Interviewer: The target is a DUF2344 domain-containing protein from unclassified Candidatus Omnitrophota.

Target sequence: MKLEVVFCKKGRLRYISHLDIVRLFQRAVRRSGVNVTLSQGFTPHYKIGFSNALKLGVESEGENSIFSIDGWIGQEEFKKRINEKLPEGVKIISCKKRF

Starting nanobody, numbered sequentially: QVQLVETGGGLVQTGGSLRLSCKASGRTSSVAVVGWFRQAPGKERDFVAKIVRSSGITTYADSVKGRFTISRDNASNMVYLLMNNLKPEDTAVYYCAADPYYYIFDNDEEDFQYWGQGTQVTVSS

A model of the two together, with the target as the first chain:
Amino acid sequence: MKLEVVFCKKGRLRYISHLDIVRLFQRAVRRSGVNVTLSQGFTPHYKIGFSNALKLGVESEGENSIFSIDGWIGQEEFKKRINEKLPEGVKIISCKKRF
Amino acid sequence: QVQLVETGGGLVQTGGSLRLSCKASGRTSSVAVVGWFRQAPGKERDFVAKIVRSSGITTYADSVKGRFTISRDNASNMVYLLMNNLKPEDTAVYYCAADPYYYIFDNDEEDFQYWGQGTQVTVSS
Repeated sequence: MKLEVVFCKKGRLRYISHLDIVRLFQRAVRRSGVNVTLSQGFTPHYKIGFSNALKLGVESEGENSIFSIDGWIGQEEFKKRINEKLPEGVKIISCKKRF
Repeated sequence: QVQLVETGGGLVQTGGSLRLSCKASGRTSSVAVVGWFRQAPGKERDFVAKIVRSSGITTYADSVKGRFTISRDNASNMVYLLMNNLKPEDTAVYYCAADPYYYIFDNDEEDFQYWGQGTQVTVSS
């Protein structure tokens, strides 16, 4: 299944690079135990797509991303489990199933 | 919906150059990434290069680094692949691809939802 995710970036985390934001999500997924799909190859990464790169130093109230999930998870459970592993300043605001 | 049309393929000798063009039409404002893949006869479709539409960040397959350059013109909805120092192993059908999401750590064809029809590139010895 795929989940369309909206997240915010605020506070000190507006000053870290897009790559560092992506790394934060990779770590949060790993620590959450949510079965996000892994990419193929020698160095697999969680399948997390982004619609835009947030500019350095700019807060955002809603960035669009997509998570590929192996199997099924409830939308509120996904949001809760990932948010528990994200640092202050980055938070999933909403997610919905993409059919 | 996004439509992609490739042009610029052809026959070229080893060491030569070609520039491929990809024109996007339709709901192009939703496109986050445009890329090029290639498929030689009897082989799987392989990643060549991609460019993030908003930032201009580029990614290349190791086999084409230093020889190929991907670029974009967002105003015209064009993406280009300049191919220099072409080799016989570059012979393939080249496909333009696009998606509303980009994946920074991988370059899989299933990451791309929209595809062009392909253009043949043939590099003779």

Designer: The structures and effects we discuss come from computer prediction, not measurement, and real binding may differ.

Interviewer: Can I order the nanobody with A32I and Y103G without worrying about losing binding?

Designer: No, predicted binding drops. In the binder's CDR3 loop, Tyr103 lies against the target's Lys47, Ile48 and Gly49, while glycine, with no side chain, only grazes the latter two. In CDR1, Ile32 meets target Ser51 less closely than alanine does. Losing the ring plausibly matters, but either mutation could contribute.

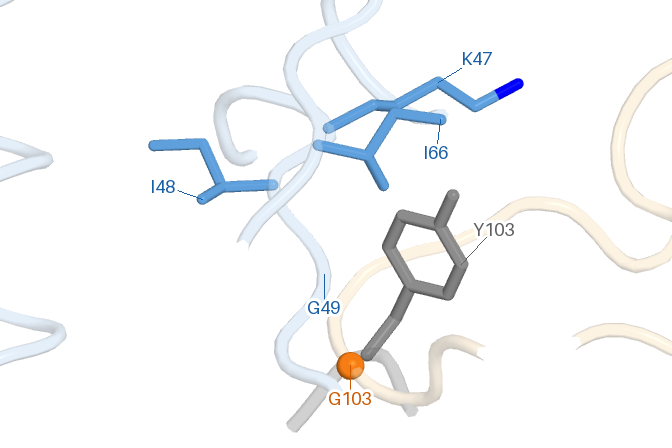
Y103G beside target Lys47, Ile48 and Gly49, with the old side chain gray, the new one orange and target residues blue. Here and below, any dashes link polar atoms that lie close in one sampled model; a bond that most other predictions lack is treated as absent in the text.

Interviewer: Back on the starting design, do Y103W and D106T weaken binding?

Designer: Yes, they are predicted to. Tryptophan keeps the tyrosine's contacts and also reaches target Lys2, Ile66 and Ser68. But neutral Thr106 cannot keep Asp106's salt bridge to target Lys47, and the binder's Ile104 and Phe105 lose touch with target Leu19. The larger ring may shift the loop.

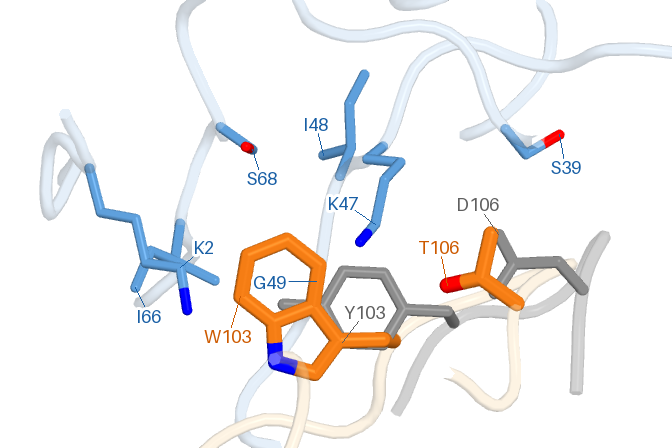
Y103W and D106T with target Lys2, Lys47, Ile66 and Ser68.

Interviewer: If you tried Y101K with Q113D, what would you anticipate for binding?

Designer: A large predicted decline, with no reliable placement of the binder. Its Tyr101 normally covers target Gly49, Phe50, Ser51, Ser65 and Ile66, whereas its Gln113 only brushes target Arg98. I suspect a flexible, charged lysine is a poor substitute for a flat ring on those strands.

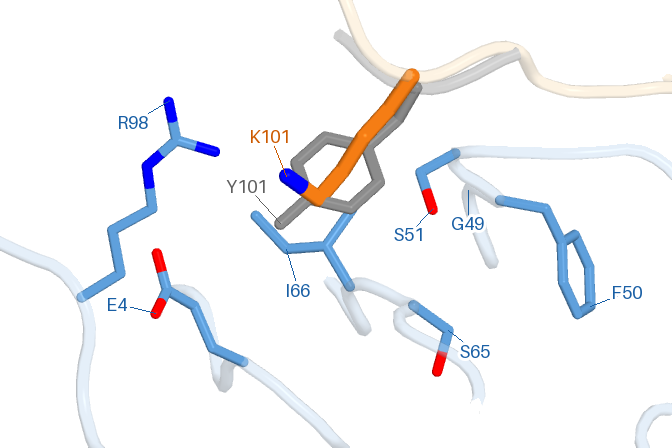
Y101K near target Gly49, Phe50, Ser51 and Ile66.

Interviewer: Would you keep or drop a variant with Y101L and F105T?

Designer: Drop it; predicted binding suffers badly, and the complex becomes uncertain. Leucine is hydrophobic but lacks Tyr101's broad face. Small, polar threonine replaces Phe105, which rests against Leu19, Val22 and Gln26 on a target helix, plus nearby His45. Two rings go at once, so their effects are inseparable.

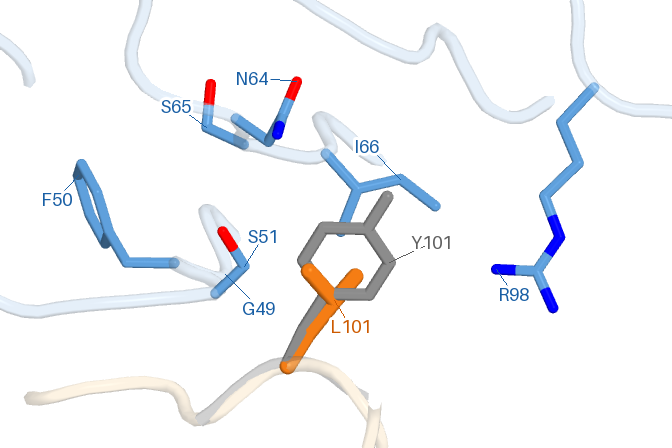
Y101L laid onto the earlier design's pose, near target Gly49, Phe50 and Ile66.

Interviewer: Is it safe for binding to order Y101D with Y103S?

Designer: No, binding is expected to fall sharply, and no dependable docking emerges. Together, the two tyrosines cover the target from Lys47 to Ser51. Short, polar replacements would probably leave much of that stretch bare.

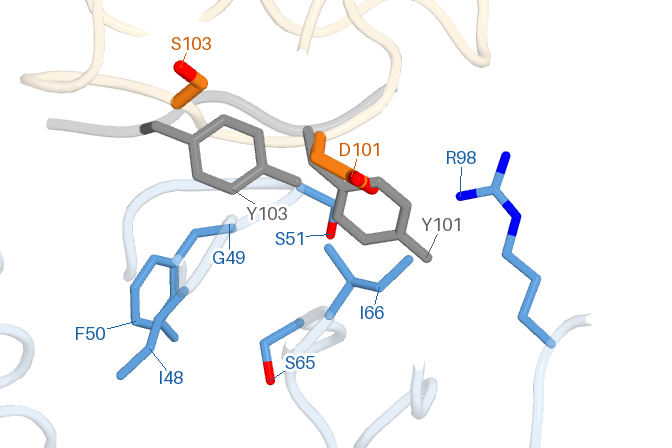
Y101D and Y103S laid onto the earlier design's pose, near target Ile48 through Ser51.

Interviewer: Do Y101H and Y103L weaken binding?

Designer: Yes, greatly in the prediction, and the binder's position is again unresolved. Histidine offers a smaller, more polar ring, and leucine offers hydrophobic bulk without flatness. Together they seem unable to cover the target's strands as the tyrosines do.

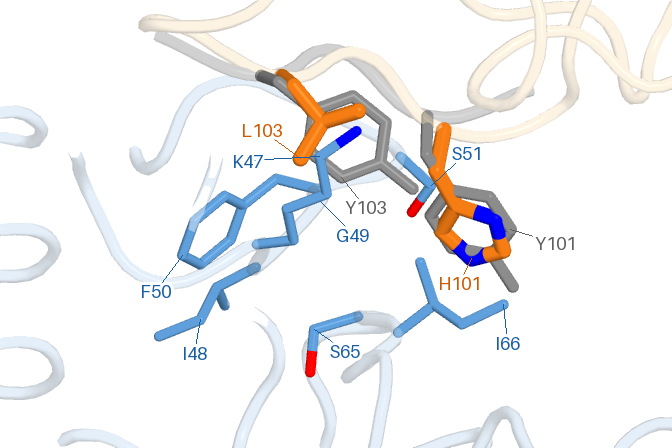
Y101H and Y103L near target Lys47 through Ser51, and Ile66.

Interviewer: What would you anticipate from I104V with F105M?

Designer: A decline in predicted binding. Ile104 touches the target's Leu19 and Val22, while the shorter valine meets His18 instead. Met105 retains target Val22, Gln26 and His45 but loses Leu19. Both mutations are conservative, yet neither new residue holds Leu19, which may explain the cost.

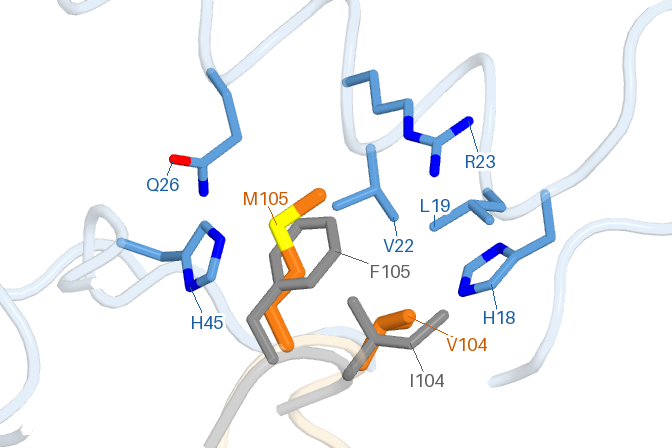
I104V and F105M with target His18, Leu19, Val22 and Gln26.

Interviewer: Would you keep or drop D106E with Q113N?

Designer: Either way; predicted binding hardly shifts. Glu106 stays against target Ser39 and Lys47, trading the Lys47 salt bridge for a hydrogen bond to Ser39. Asn113 loses a faint contact with target Arg98. That salt bridge looks replaceable, perhaps because the binder's Asp108 and Asp111 also pair with Lys47. The starting design remains the best design so far.

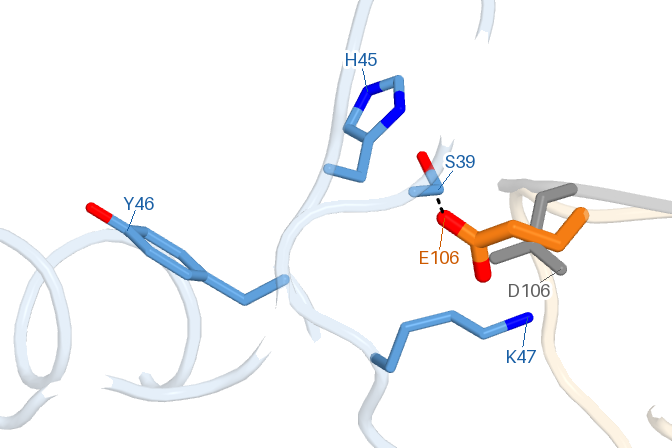
D106E beside target Ser39 and Lys47.

Interviewer: Can I order P100V with F105D and expect to retain binding?

Designer: No, the prediction is weaker binding. Val100, like proline, only skims target Phe50 and Ser51. Asp105 gives up the phenylalanine's contacts with the target helix and just grazes His45. A short, charged side chain probably suits the hydrophobic Leu19 and Val22 poorly from this position.

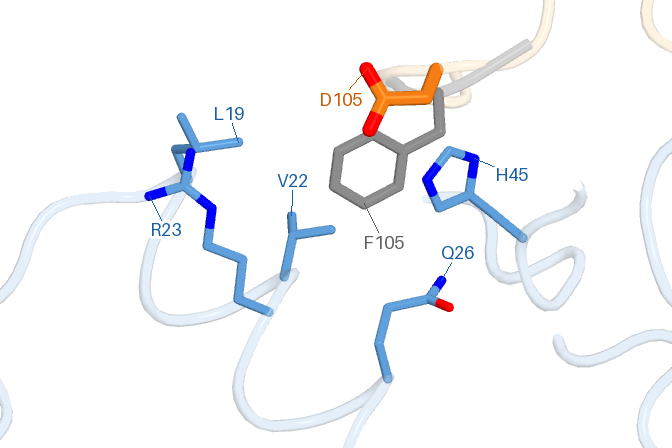
F105D near target Leu19, Val22, Gln26 and His45.

Interviewer: Do Y102M and D106S weaken binding?

Designer: No, they are predicted to strengthen it. Met102 loses tyrosine's hydrogen bond to target His18, but still touches His18, Phe50 and Asn52, adds Ala53, and keeps the backbone hydrogen bond with Phe50. Ser106 gives up the salt bridge to target Lys47, while binder Asp108 gains a hydrogen bond to the backbone of target Gln40. The loop may settle better, though neither mutation alone can be credited. This becomes the best design so far.

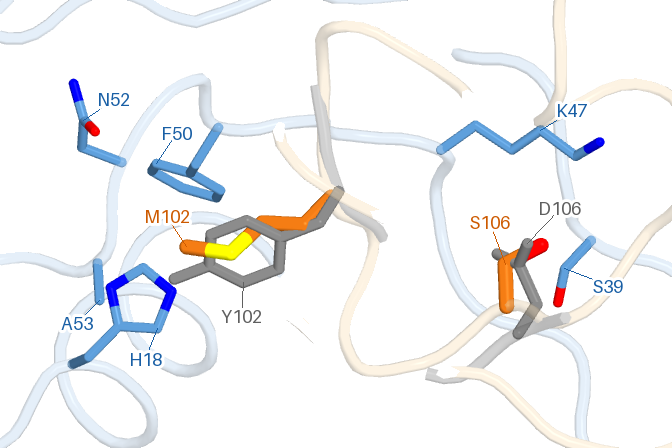
Y102M and D106S with target His18, Lys47, Phe50 and Ala53.

Interviewer: Building on that, what would you anticipate from P100L with Y101K?

Designer: A steep decline in predicted binding, with no trustworthy bound arrangement. Pro100 has little target contact to lose, whereas Tyr101 spans the strands. Every variant replacing Tyr101 has lost its defined pose, whatever the accompanying mutation, which suggests this ring anchors the binder.

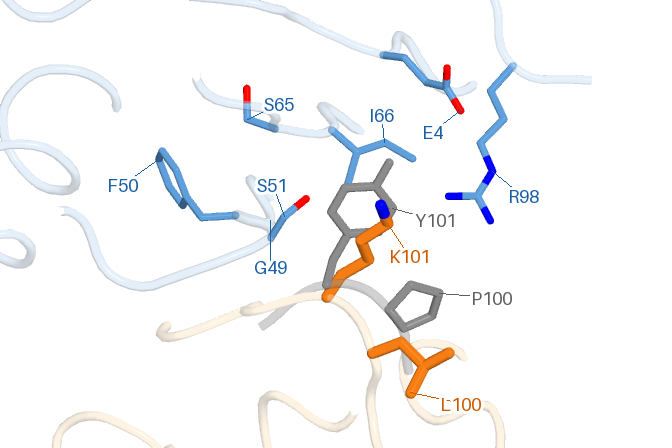
P100L and Y101K near target Gly49, Phe50, Ser51 and Ile66.

Interviewer: Would you keep or drop M102I with D108I?

Designer: Drop it; modelled binding suffers. Ile102 keeps the backbone bond to target Phe50 but loses His18 and Ala53, perhaps because it branches early and reaches less far. Ile108 makes no lasting target contact, forfeiting both the Lys47 salt bridge and the Gln40 hydrogen bond.

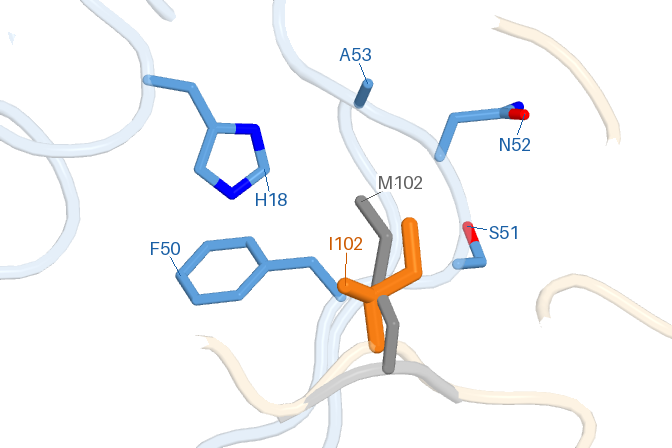
M102I near target His18, Phe50, Asn52 and Ala53.

Interviewer: Can I order P100L with M102F without losing binding?

Designer: Yes, predicted binding improves. Phe102 retains all of methionine's contacts and adds target Ser51. In CDR2, the binder's Ser54 now touches target Asn52 and hydrogen-bonds to the backbone of Ala53. The ring may fill this site more fully, although Leu100, still only skimming the target, could help by reshaping the loop. Both carry forward into the best design so far.

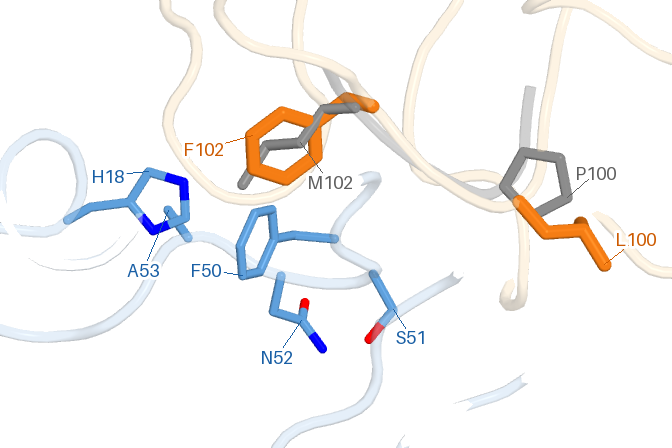
P100L and M102F with target His18 and Phe50 through Ala53.

Interviewer: Do F105H and D111Y weaken binding?

Designer: Yes, severely, according to the prediction. His105 hydrogen-bonds to target His45 but lets go of Leu19, Val22 and Gln26. Tyr111 touches target Lys47 without aspartate's salt bridge, and binder Asp108 loses its bonds to Lys47 and Gln40 too. One new hydrogen bond apparently cannot offset losses at both the helix and the lysine.

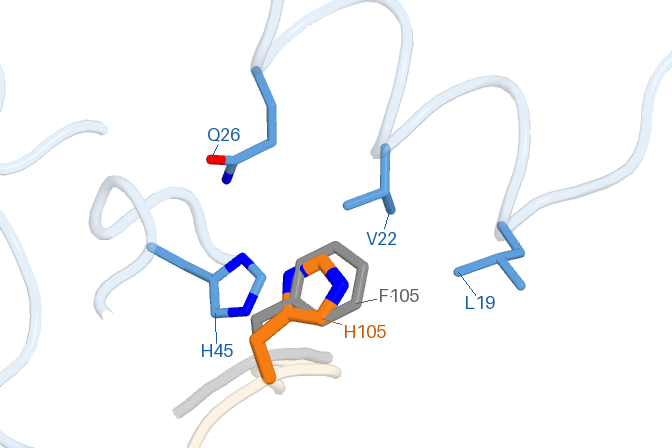
F105H near target Leu19, Val22, Gln26 and His45.

Interviewer: What would you anticipate from D108Y with Q113W?

Designer: A decline in computed binding. Tyr108 still touches target Gln40, but loses the hydrogen bond to its backbone and the Lys47 salt bridge. Gln113 hydrogen-bonds to target Arg98 in the best design so far, whereas tryptophan finds no stable contact. Aromatic bulk seems a poor exchange for these polar links.

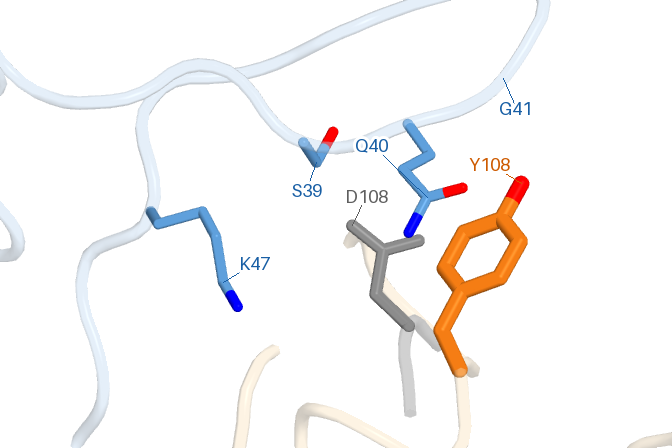
D108Y near target Ser39, Gln40 and Lys47.

Interviewer: Would you keep or drop I104D with D108E?

Designer: Keep it; predicted binding improves. Ile104 sits against target His18 and Val22, while Asp104 hydrogen-bonds to His18 and touches Leu19. The longer Glu108 preserves the links to target Gln40 and Lys47 and also reaches Ser39. Position 104 apparently tolerates a charge when it has a polar partner, though the gain could come from either mutation.

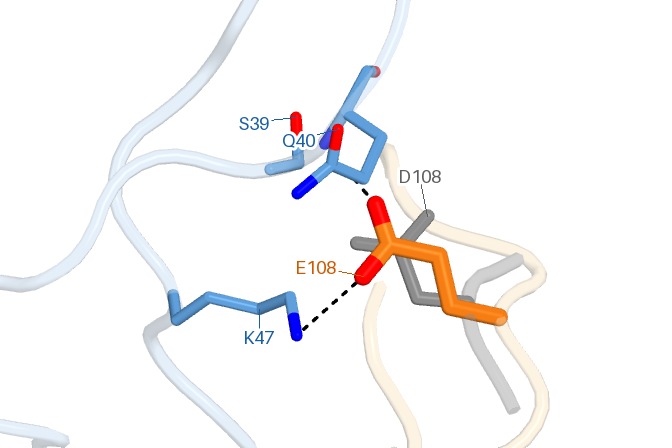
D108E with target Ser39, Gln40 and Lys47.

Interviewer: Which design comes out best overall?

Designer: That last one, predicted to bind far better than the start. It carries P100L, Y102F, I104D, D106S and D108E.

Its sequence: QVQLVETGGGLVQTGGSLRLSCKASGRTSSVAVVGWFRQAPGKERDFVAKIVRSSGITTYADSVKGRFTISRDNASNMVYLLMNNLKPEDTAVYYCAADLYFYDFSNEEEDFQYWGQGTQVTVSS

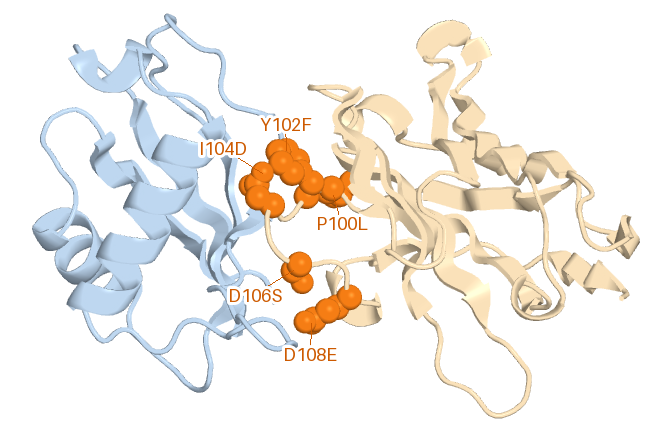
The final complex, with the target pale blue, the binder pale orange and side chains that differ from the start as orange spheres.

Interviewer: What does this target want from a binder?

Designer: The predictions favor a CDR3 that lays aromatic rings along the target from Lys47 to Ala53. Tyr101 looks most important, and Tyr103 is best retained. Position 102 does well with phenylalanine, its backbone bonded to target Phe50. Phe105 covers Leu19 and Val22 on the target helix, while Asp104 can hydrogen-bond to His18.

Around target Lys47, they favor acidic side chains at binder positions 108 and 111, with a small serine sufficient at 106. Binder Ser54 and Gln113 add hydrogen bonds to target Ala53 and Arg98.

They argue against replacing Tyr101, putting polar residues at 105, or swapping the acids at 108 and 111 for bulky, uncharged residues. Since every step pairs two mutations, these preferences for individual positions remain inferences.